Mutating a minibinder against a hemerythrin-like protein

A tyrosine on a helix of the target lies at the heart of this site, where its ring offers a surface for packing and its hydroxyl a partner for hydrogen bonds. The target is a hemerythrin-like metal-binding protein from Desulfuromonas, and the binder is a helical minibinder of 85 residues. Every structure and binding effect here is computed rather than measured.

Target sequence: MTFVTWNDDFLLHVDQFDEHHKHLVDLLNETYEKFVNKTVDLSLEKLFDELIDYATYHFSAEEYWMQAKQYPGYEEHKKEHAYFTKRVVEMHRDFVAGNTSLGLEVLTFIKNWVANHILNSDAEYGRFINKR

Starting binder: SDEELKRLIKSLMEVVREVYGISDEEAEELYKRLVEAAERMSPEERRELRRMLRYVIIAAANGDSDEIIKYFIRRVFRFLEEAEQ

Predicted complex (target, then binder):
């Protein structure tokens, strides 16, 4: 079962970001699949870490390019990234401390936040870049 | 000291060597400097350093442009300079 079904609505038509977004969705689906198969071990914890690291790496790359391209929405976009990072780090810390019942909550938060962010906030940046 | 951190710093040097074209000797000197600086850091600073090192490695593995890889490398060295203050 696919946790996030990739489709063309996710495409910004900005090659680097589209590649990042596809990889992020793949990581999310892989992490979810391992979680629902009840494989709760060091490999699942490493997948959560990899997912969070990739998301925050991607945000840093976005912020670099948005600033370099003088995107007017840069400051607001950066605030959205900071909120995600703060929230997911807090939730993941509780999960790693041994409360595995929070795993689905963390994954669901990441799924909903990432999908909404790509479809709305990142799409606005995509329109800005492609209109120029 | 953290063995994972030393492995990440070694991986950083491989990327730095490729992107900046420094010699093996220069890379080894930088490696030693970075490990020594990391040993003086607090646990919180070392966690932040590990995160920054992973960004460089991810960017290189993705085949990102040298421009973005250099951006992440500069963030590592800026962080180290600030920690030395």
């Amino acid at each position: 079962m696919t946790f996030v079904t990739w489709n063309d609505d996710f495409l910004l038509h900005v090659d680097q970001f589209d590649e990042h977004h596809k990889h992020l969705v793949d990581l999310l689906n892989e992490t979810y699949e391992k979680f629902v198969n009840k494989t709760v071990d060091l490999s699942l914890e490493k997948l959560f870490d990899e997912l969070i690291d990739y998301a925050t790496y991607h945000f840093s790359a976005e912020e670099y390019w948005m600033q370099a391209k003088q995107y007017p929405g840069y400051e607001e976009h950066k605030k959205e990234h900071a909120y995600f990072t703060k929230r997911v780090v807090e939730m993941h810390r509780d999960f790693v401390a041994g409360n595995t019942s929070l795993g689905l909550e963390v994954l669901t938060f990441i799924k909903n936040w990432v999908a909404n962010h790509i479809l709305n906030s990142d799409a606005e940046y995509g329109r800005f870049i492609n209109k120029r | 000291s953290d063995e994972e951190l030393k492995r990440l710093i070694k991986s950083l040097m491989e990327v730095v060597r490729e992107v900046y074209g420094i010699s093996d000797e220069e890379a080894e000197e930088l490696y030693k400097r970075l490990v020594e600086a990391a040993e003086r850091m607090s646990p919180e600073e070392r966690r932040e350093l590990r995160r920054m090192l992973r960004y460089v490695i991810i960017a290189a593995a993705n085949g990102d442009s040298d421009e973005i890889i250099k951006y992440f490398i500069r963030r590592v060295f800026r962080f180290l300079e600030e920690a030395e203050q």

The starting binder surrounds that tyrosine, Tyr57, with Tyr55, Ile58 and Asn62 from helix 3, Asp64 from the following loop, and Phe72 from helix 4. To one side, binder Arg54 forms a salt bridge with target Asp53. To the other, helix 4 lies across target Ser60, Ala61, Tyr64 and Trp65. Each design is made from, and compared with, the best one so far, called the baseline.

The first design changes glutamate 67 to arginine in helix 4 and is predicted to weaken binding. The glutamate hydrogen-bonds to target Tyr64 and rests against both that ring and Trp65. The mutant cannot be placed reliably on the target, so it is unclear whether the reversed charge or the extra length is responsible.

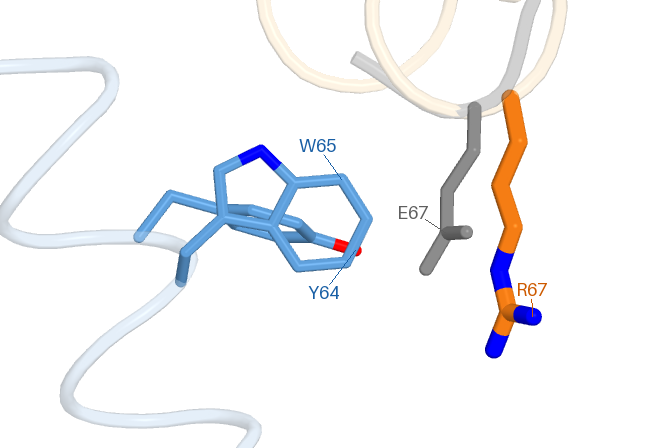
Glutamate 67 to arginine, overlaid on the baseline pose near target Tyr64 and Trp65, with the old side chain gray, the new one orange and target residues blue. Each close-up shows one of several predicted models, with close polar atoms joined by dashes; the discussion ignores those that don't recur across predictions.

Changing alanine 59 to leucine, in helix 3, underperforms in silico. The alanine only grazes target Tyr57, which might suggest space to fill, but the leucine design has no dependable binding geometry. There may be too little room for a branched side chain.

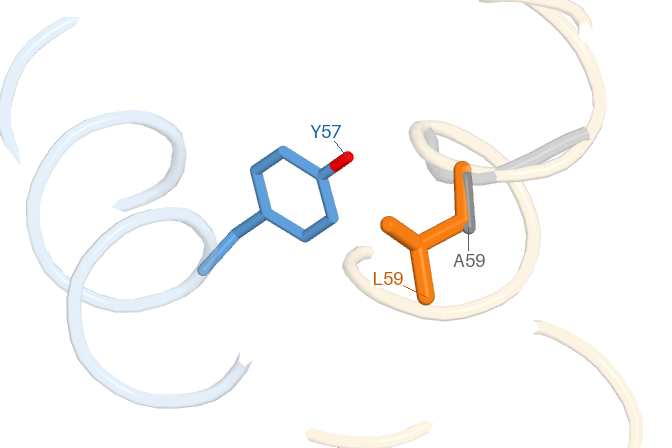
Alanine 59 to leucine, overlaid on the baseline pose beside target Tyr57.

The next design combines tyrosine 55 to alanine in helix 3, serine 65 to proline in the loop and isoleucine 68 to methionine in helix 4, and predicted affinity rises sharply. Ala55 gives up the tyrosine's hydrogen bond and packing with target Thr56 but stays against Tyr57, which binder Ala59 now also meets. Met68 keeps the contacts with target Ala61 and Tyr64 and extends to Trp65, while Pro65, like the serine, only brushes Trp65. Binder Asn62 loses its hydrogen bond to target Tyr54, and binder Glu67 lets go of Tyr64. A closer fit may outweigh those losses, though this design alone cannot apportion the credit. All three mutations enter the baseline.

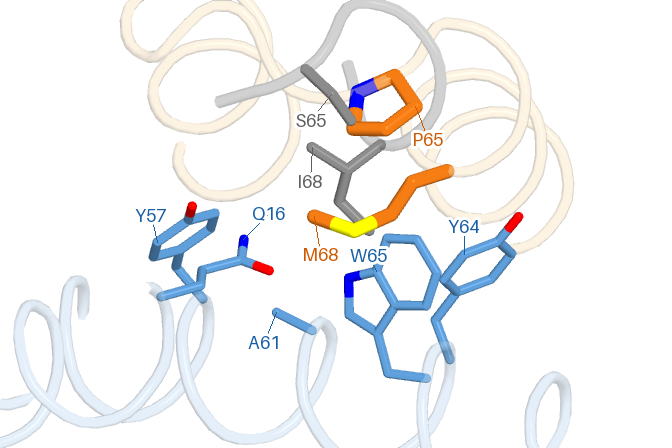
Isoleucine 68 to methionine and serine 65 to proline, with target Tyr57, Ala61, Tyr64 and Trp65.

Together, arginine 51 to serine and alanine 55 to glutamate in helix 3 and arginine 75 to glutamine in helix 4 are predicted to impair binding severely. In the baseline, Arg51 skims the target around Asp53, Ala55 lies against Tyr57, and Arg75 hydrogen-bonds to Ser60. No trustworthy complex emerges for the mutant. Removing positive charge and adding negative charge plausibly suits this acidic surface poorly.

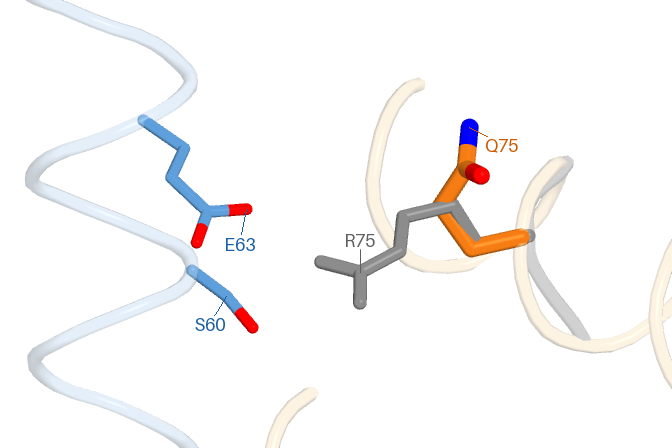
Arginine 75 to glutamine, overlaid on the baseline pose near target Ser60 and Glu63.

Arginine 51 to histidine is predicted to strengthen binding. Where the arginine makes only glancing contact, the histidine settles against target Asp49, Ile52 and Thr56 and hydrogen-bonds to Asp53. A compact polar ring seems to fit this patch better than a long chain. Salt bridges also appear from binder Arg47 to target Glu45 and from binder Arg75 to target Glu63. His51 is carried forward.

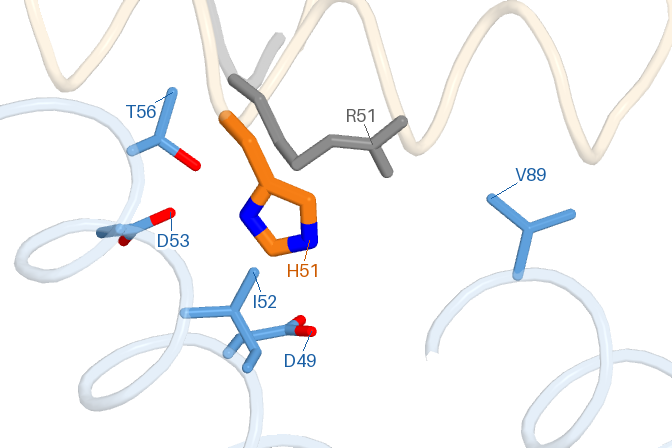
Arginine 51 to histidine, with target Asp49, Ile52, Asp53, Thr56 and Val89.

With alanine 59 to glutamate, predicted affinity falls steeply. The glutamate still contacts target Tyr57, but binder Asp64 loses its hydrogen bond to that tyrosine and binder Ile58 parts from target Asp53. A carboxylate here probably crowds the ring and may repel Asp64. Taken with the leucine result, this suggests that position 59 needs to stay small.

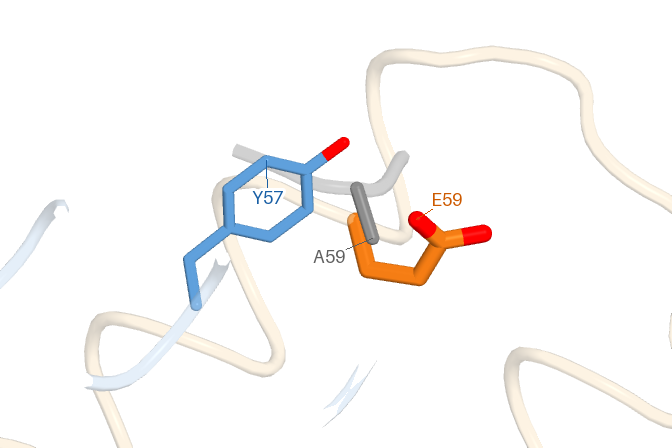
Alanine 59 to glutamate, beside target Tyr57.

Alanine 55 to arginine is predicted to weaken binding greatly. The baseline's methyl group now sits against target Thr56 and Tyr57, whereas the arginine design finds no convincing placement. A positive charge might seem welcome near target Asp53, but the bulk probably matters more where the helices approach so closely.

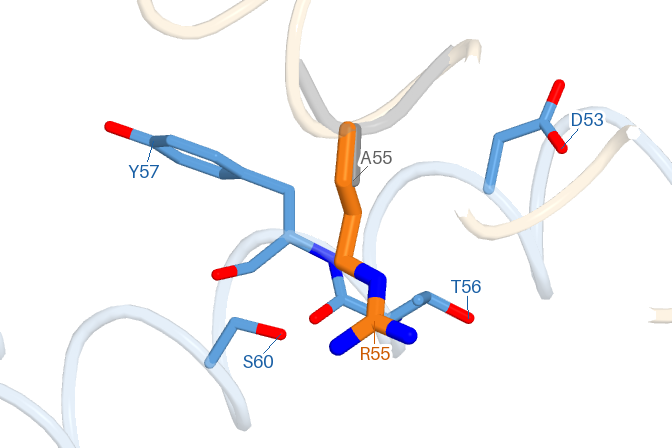
Alanine 55 to arginine, overlaid on the baseline pose near target Asp53, Thr56, Tyr57 and Ser60.

Mutating methionine 68 to glutamate underperforms by a wide margin in silico. The methionine covers target Ala61, Tyr64 and Trp65. The glutamate keeps Tyr64, leaves Ala61 and trades packing against Trp65 for a hydrogen bond. That bond apparently cannot repay the cost of taking a charge out of water and into a largely nonpolar patch.

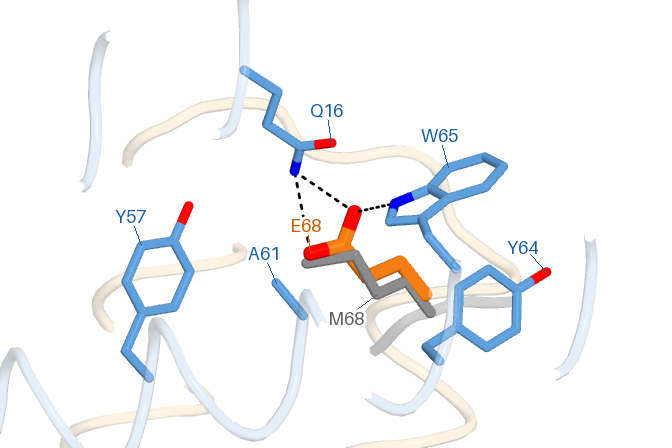
Methionine 68 to glutamate, with target Tyr57, Ala61, Tyr64 and Trp65.

Methionine 52 to glutamate, in helix 3, leaves predicted affinity about the same. Both side chains make only marginal contact with target Thr56, so the charge probably stays in solvent, unlike the same substitution at position 68. The baseline keeps Met52.

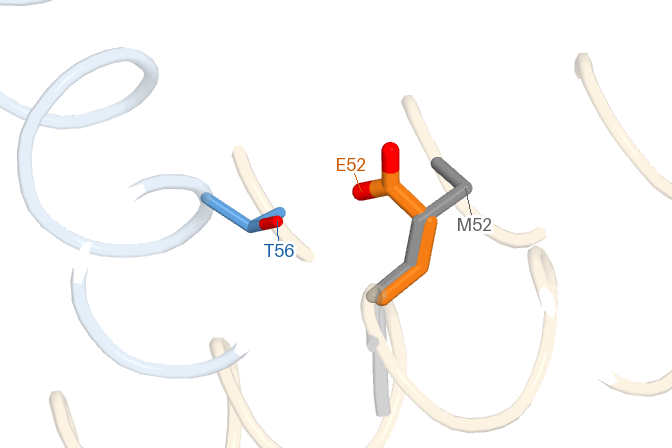
Methionine 52 to glutamate, beside target Thr56.

A design with glutamate 44 to phenylalanine and arginine 54 to lysine in helix 3, plus proline 65 to valine in the loop, is predicted to impair binding. Position 44 shifts its contact from target Arg93 to Val89, and Val65 meets Trp65 more fully. Lys54 stays against target Asp53 without the salt bridge, which binder Arg50 takes up. The added nonpolar contact may not make up for disturbed charge pairing, but the mutations cannot be judged separately.

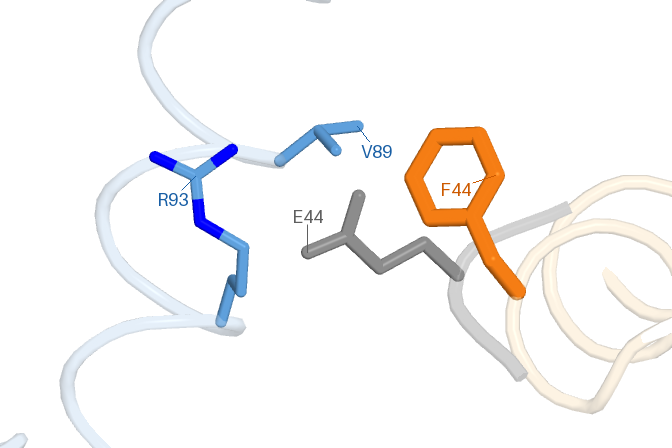
Glutamate 44 to phenylalanine, with target Val89 and Arg93.

When histidine 51 to arginine, methionine 68 to valine and arginine 75 to lysine come together, predicted affinity falls a long way. Arg51 returns to skimming the surface, and the shorter Val68 retains target Tyr64 and Trp65 but misses Ala61. Lys75 hydrogen-bonds to target Ser60 in place of the bridge to Glu63, and binder Arg47 loses target Glu45 and His92. Undoing the favorable histidine likely explains part of the drop.

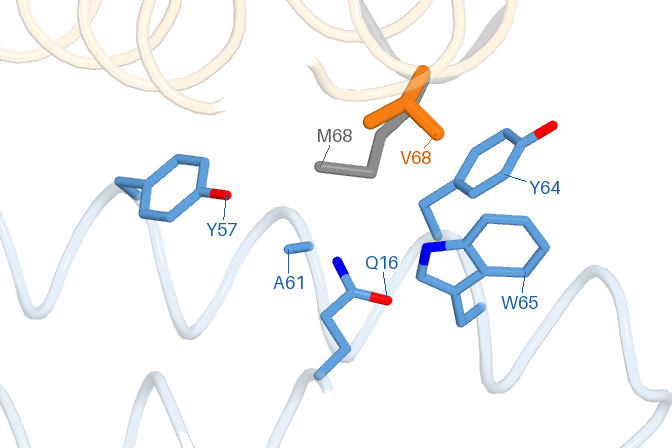
Methionine 68 to valine, with target Tyr57, Ala61, Tyr64 and Trp65.

Combining arginine 47 to glutamate in helix 3, aspartate 64 to glutamate in the loop and phenylalanine 72 to tyrosine in helix 4 is predicted to weaken binding severely. In the baseline, Arg47 pairs with target Glu45 and Asp49 and hydrogen-bonds to His92, Asp64 hydrogen-bonds to Tyr57, and Phe72 covers Tyr57, Ser60 and Ala61. The mutant's placement is too uncertain to read. Charge reversal beside the target's carboxylates is a reasonable suspect, though the added hydroxyl could also contribute.

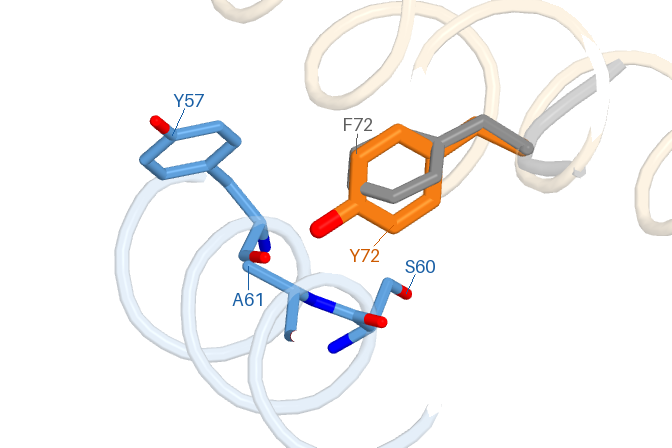
Phenylalanine 72 to tyrosine, overlaid on the baseline pose near target Tyr57, Ser60 and Ala61.

Aspartate 64 to glutamate on its own performs much like the baseline in silico and is not kept. The longer acid preserves the hydrogen bond to target Tyr57 and adds one to Gln16, while binder Arg47 loses its bridge to Glu45. This tolerance points toward position 47 or 72 as the source of the previous loss.

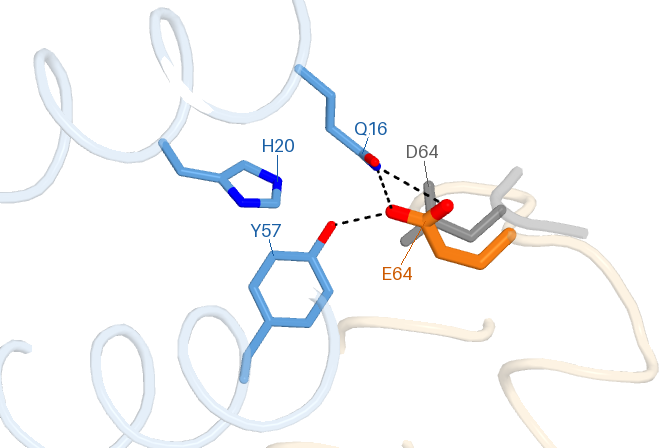
Aspartate 64 to glutamate, with target Gln16, His20 and Tyr57.

Arginine 54 to glutamate makes predicted affinity fall sharply. The arginine lies along target Asp53 and forms a salt bridge with it, and the mutant yields no well-defined complex. The likely reason is that an attraction becomes a repulsion, with target Asp49 also nearby.

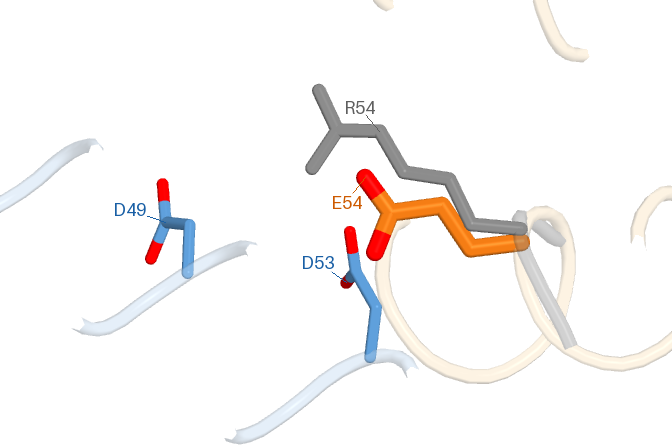
Arginine 54 to glutamate, overlaid on the baseline pose near target Asp49 and Asp53.

Alanine 55 to tyrosine restores the starting residue and is predicted to impair binding greatly. The tyrosine contacts target Thr56 and Tyr57 and recovers its hydrogen bond to Thr56, yet binder Arg47 loses Glu45 and His92. The large ring may prop helix 3 away from the target. This reversal isolates position 55 and suggests that the alanine contributes to the gain from the triple mutation that introduced it.

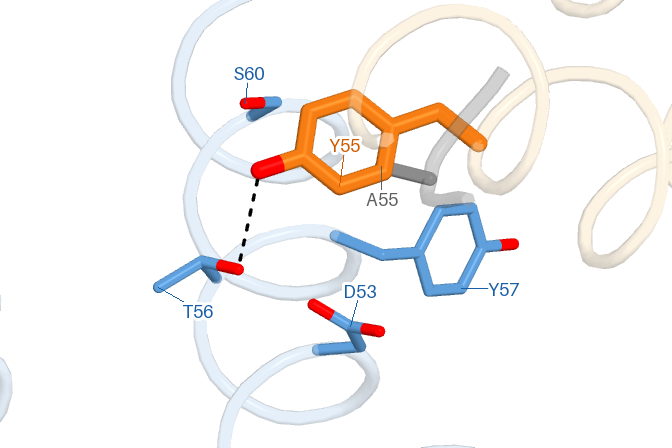
Alanine 55 to tyrosine, with target Asp53, Thr56, Tyr57 and Ser60.

Phenylalanine 72 to methionine is predicted to improve binding. The methionine keeps target Tyr57 and Ser60 but gives up Ala61. Along helix 4, binder Glu67 gains contact with target Tyr64 and binder Tyr71 with Ser60, while Met68 leaves Trp65. A flexible side chain may let the helix settle better, but those same gains appear in neutral designs, so the contacts do not fully explain the result. Met72 joins the baseline.

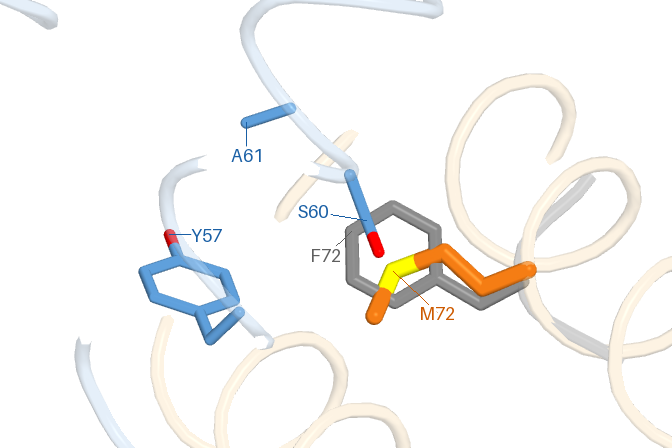
Phenylalanine 72 to methionine, with target Tyr57, Ser60 and Ala61.

Methionine 68 to arginine underperforms heavily in silico. The methionine now nestles among target Tyr57, Ala61 and Tyr64, and the arginine design cannot be positioned with any certainty. Since glutamate also fares poorly here, the patch seems to disfavor charge of either sign.

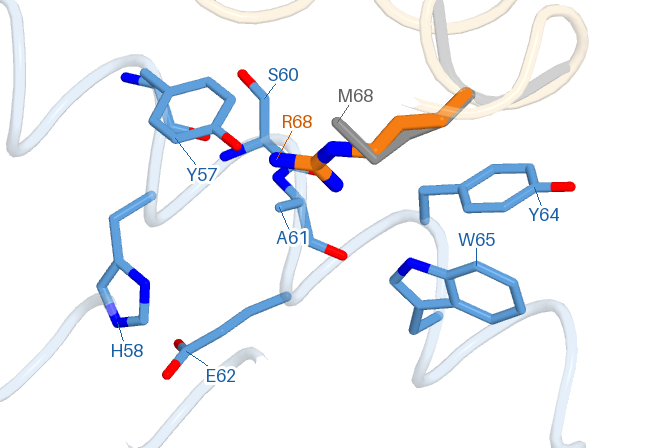
Methionine 68 to arginine, overlaid on the baseline pose near target Tyr57, Ala61, Tyr64 and Trp65.

With arginine 75 to lysine alone, predicted binding is essentially unchanged. Lysine keeps the salt bridge to target Glu63 and drops the hydrogen bond to Ser60, which suggests that this bond is dispensable while the charge pair holds. Arg75 stays.

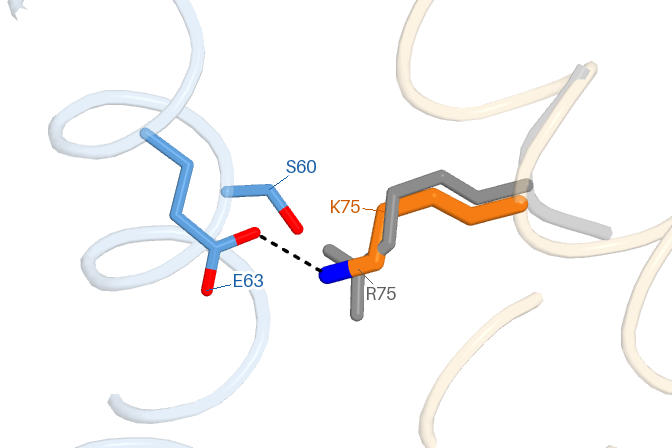
Arginine 75 to lysine, with target Ser60 and Glu63.

Shortening glutamate 44 to aspartate leaves predicted affinity about level. Either acid rests against target Val89 and pairs with Arg93, so length appears to matter little at this end of the interface. The baseline retains Glu44.

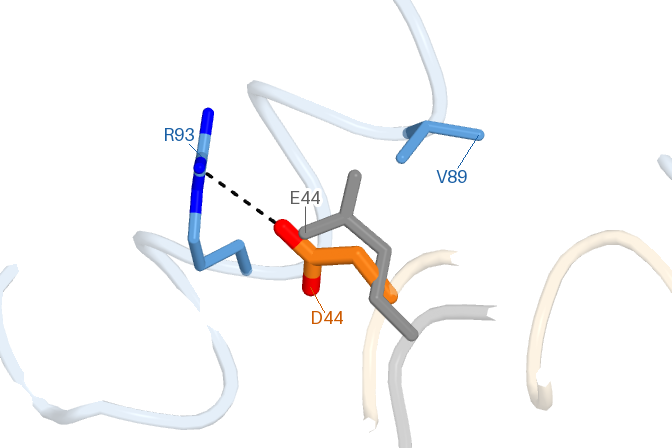
Glutamate 44 to aspartate, with target Val89 and Arg93.

The best design overall carries arginine 51 to histidine, tyrosine 55 to alanine, serine 65 to proline, isoleucine 68 to methionine and phenylalanine 72 to methionine. It far outperforms the starting binder in silico, and its interface is modelled with confidence.

Final binder: SDEELKRLIKSLMEVVREVYGISDEEAEELYKRLVEAAERMSPEERRELRHMLRAVIIAAANGDPDEMIKYMIRRVFRFLEEAEQ

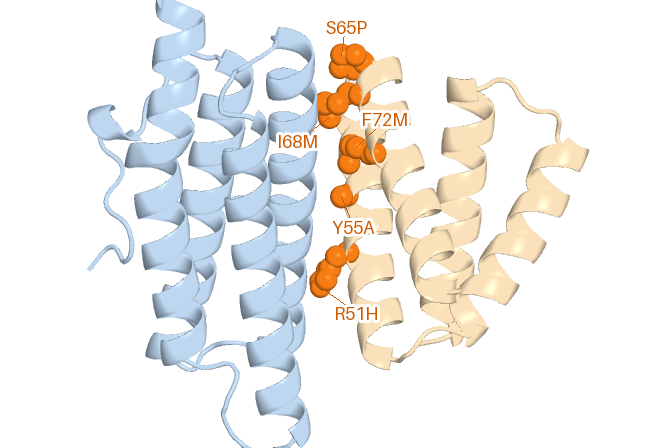
The whole final complex, with the target pale blue, the binder pale orange and side chains that differ from the start as orange spheres.

The predictions favor a binder that fits closely around target Tyr57. That means alanine at binder positions 55 and 59, Ile58 against the ring, and hydrogen bonds from Asn62 and an acid of either length at 64. On helix 4 they favor flexible, nonpolar methionines at 68 and 72, which between them cover target Tyr57, Ser60, Ala61 and Tyr64. Binder Pro65 rests against target Trp65, though its own contribution is never isolated.

Around this core, the predictions favor complementary polar groups: histidine at 51 and arginine at 54 facing target Asp53, and arginine or lysine at 75 facing Glu63. Arginine at 47 near target His92 and an acid at 44 opposite Arg93 complete the modelled interface, on less direct evidence. The things to avoid are bulk at 55 or 59, charge at 68 and an acid at 54. An extra hydrogen bond is no reason to accept a side chain whose size or charge fits the site poorly.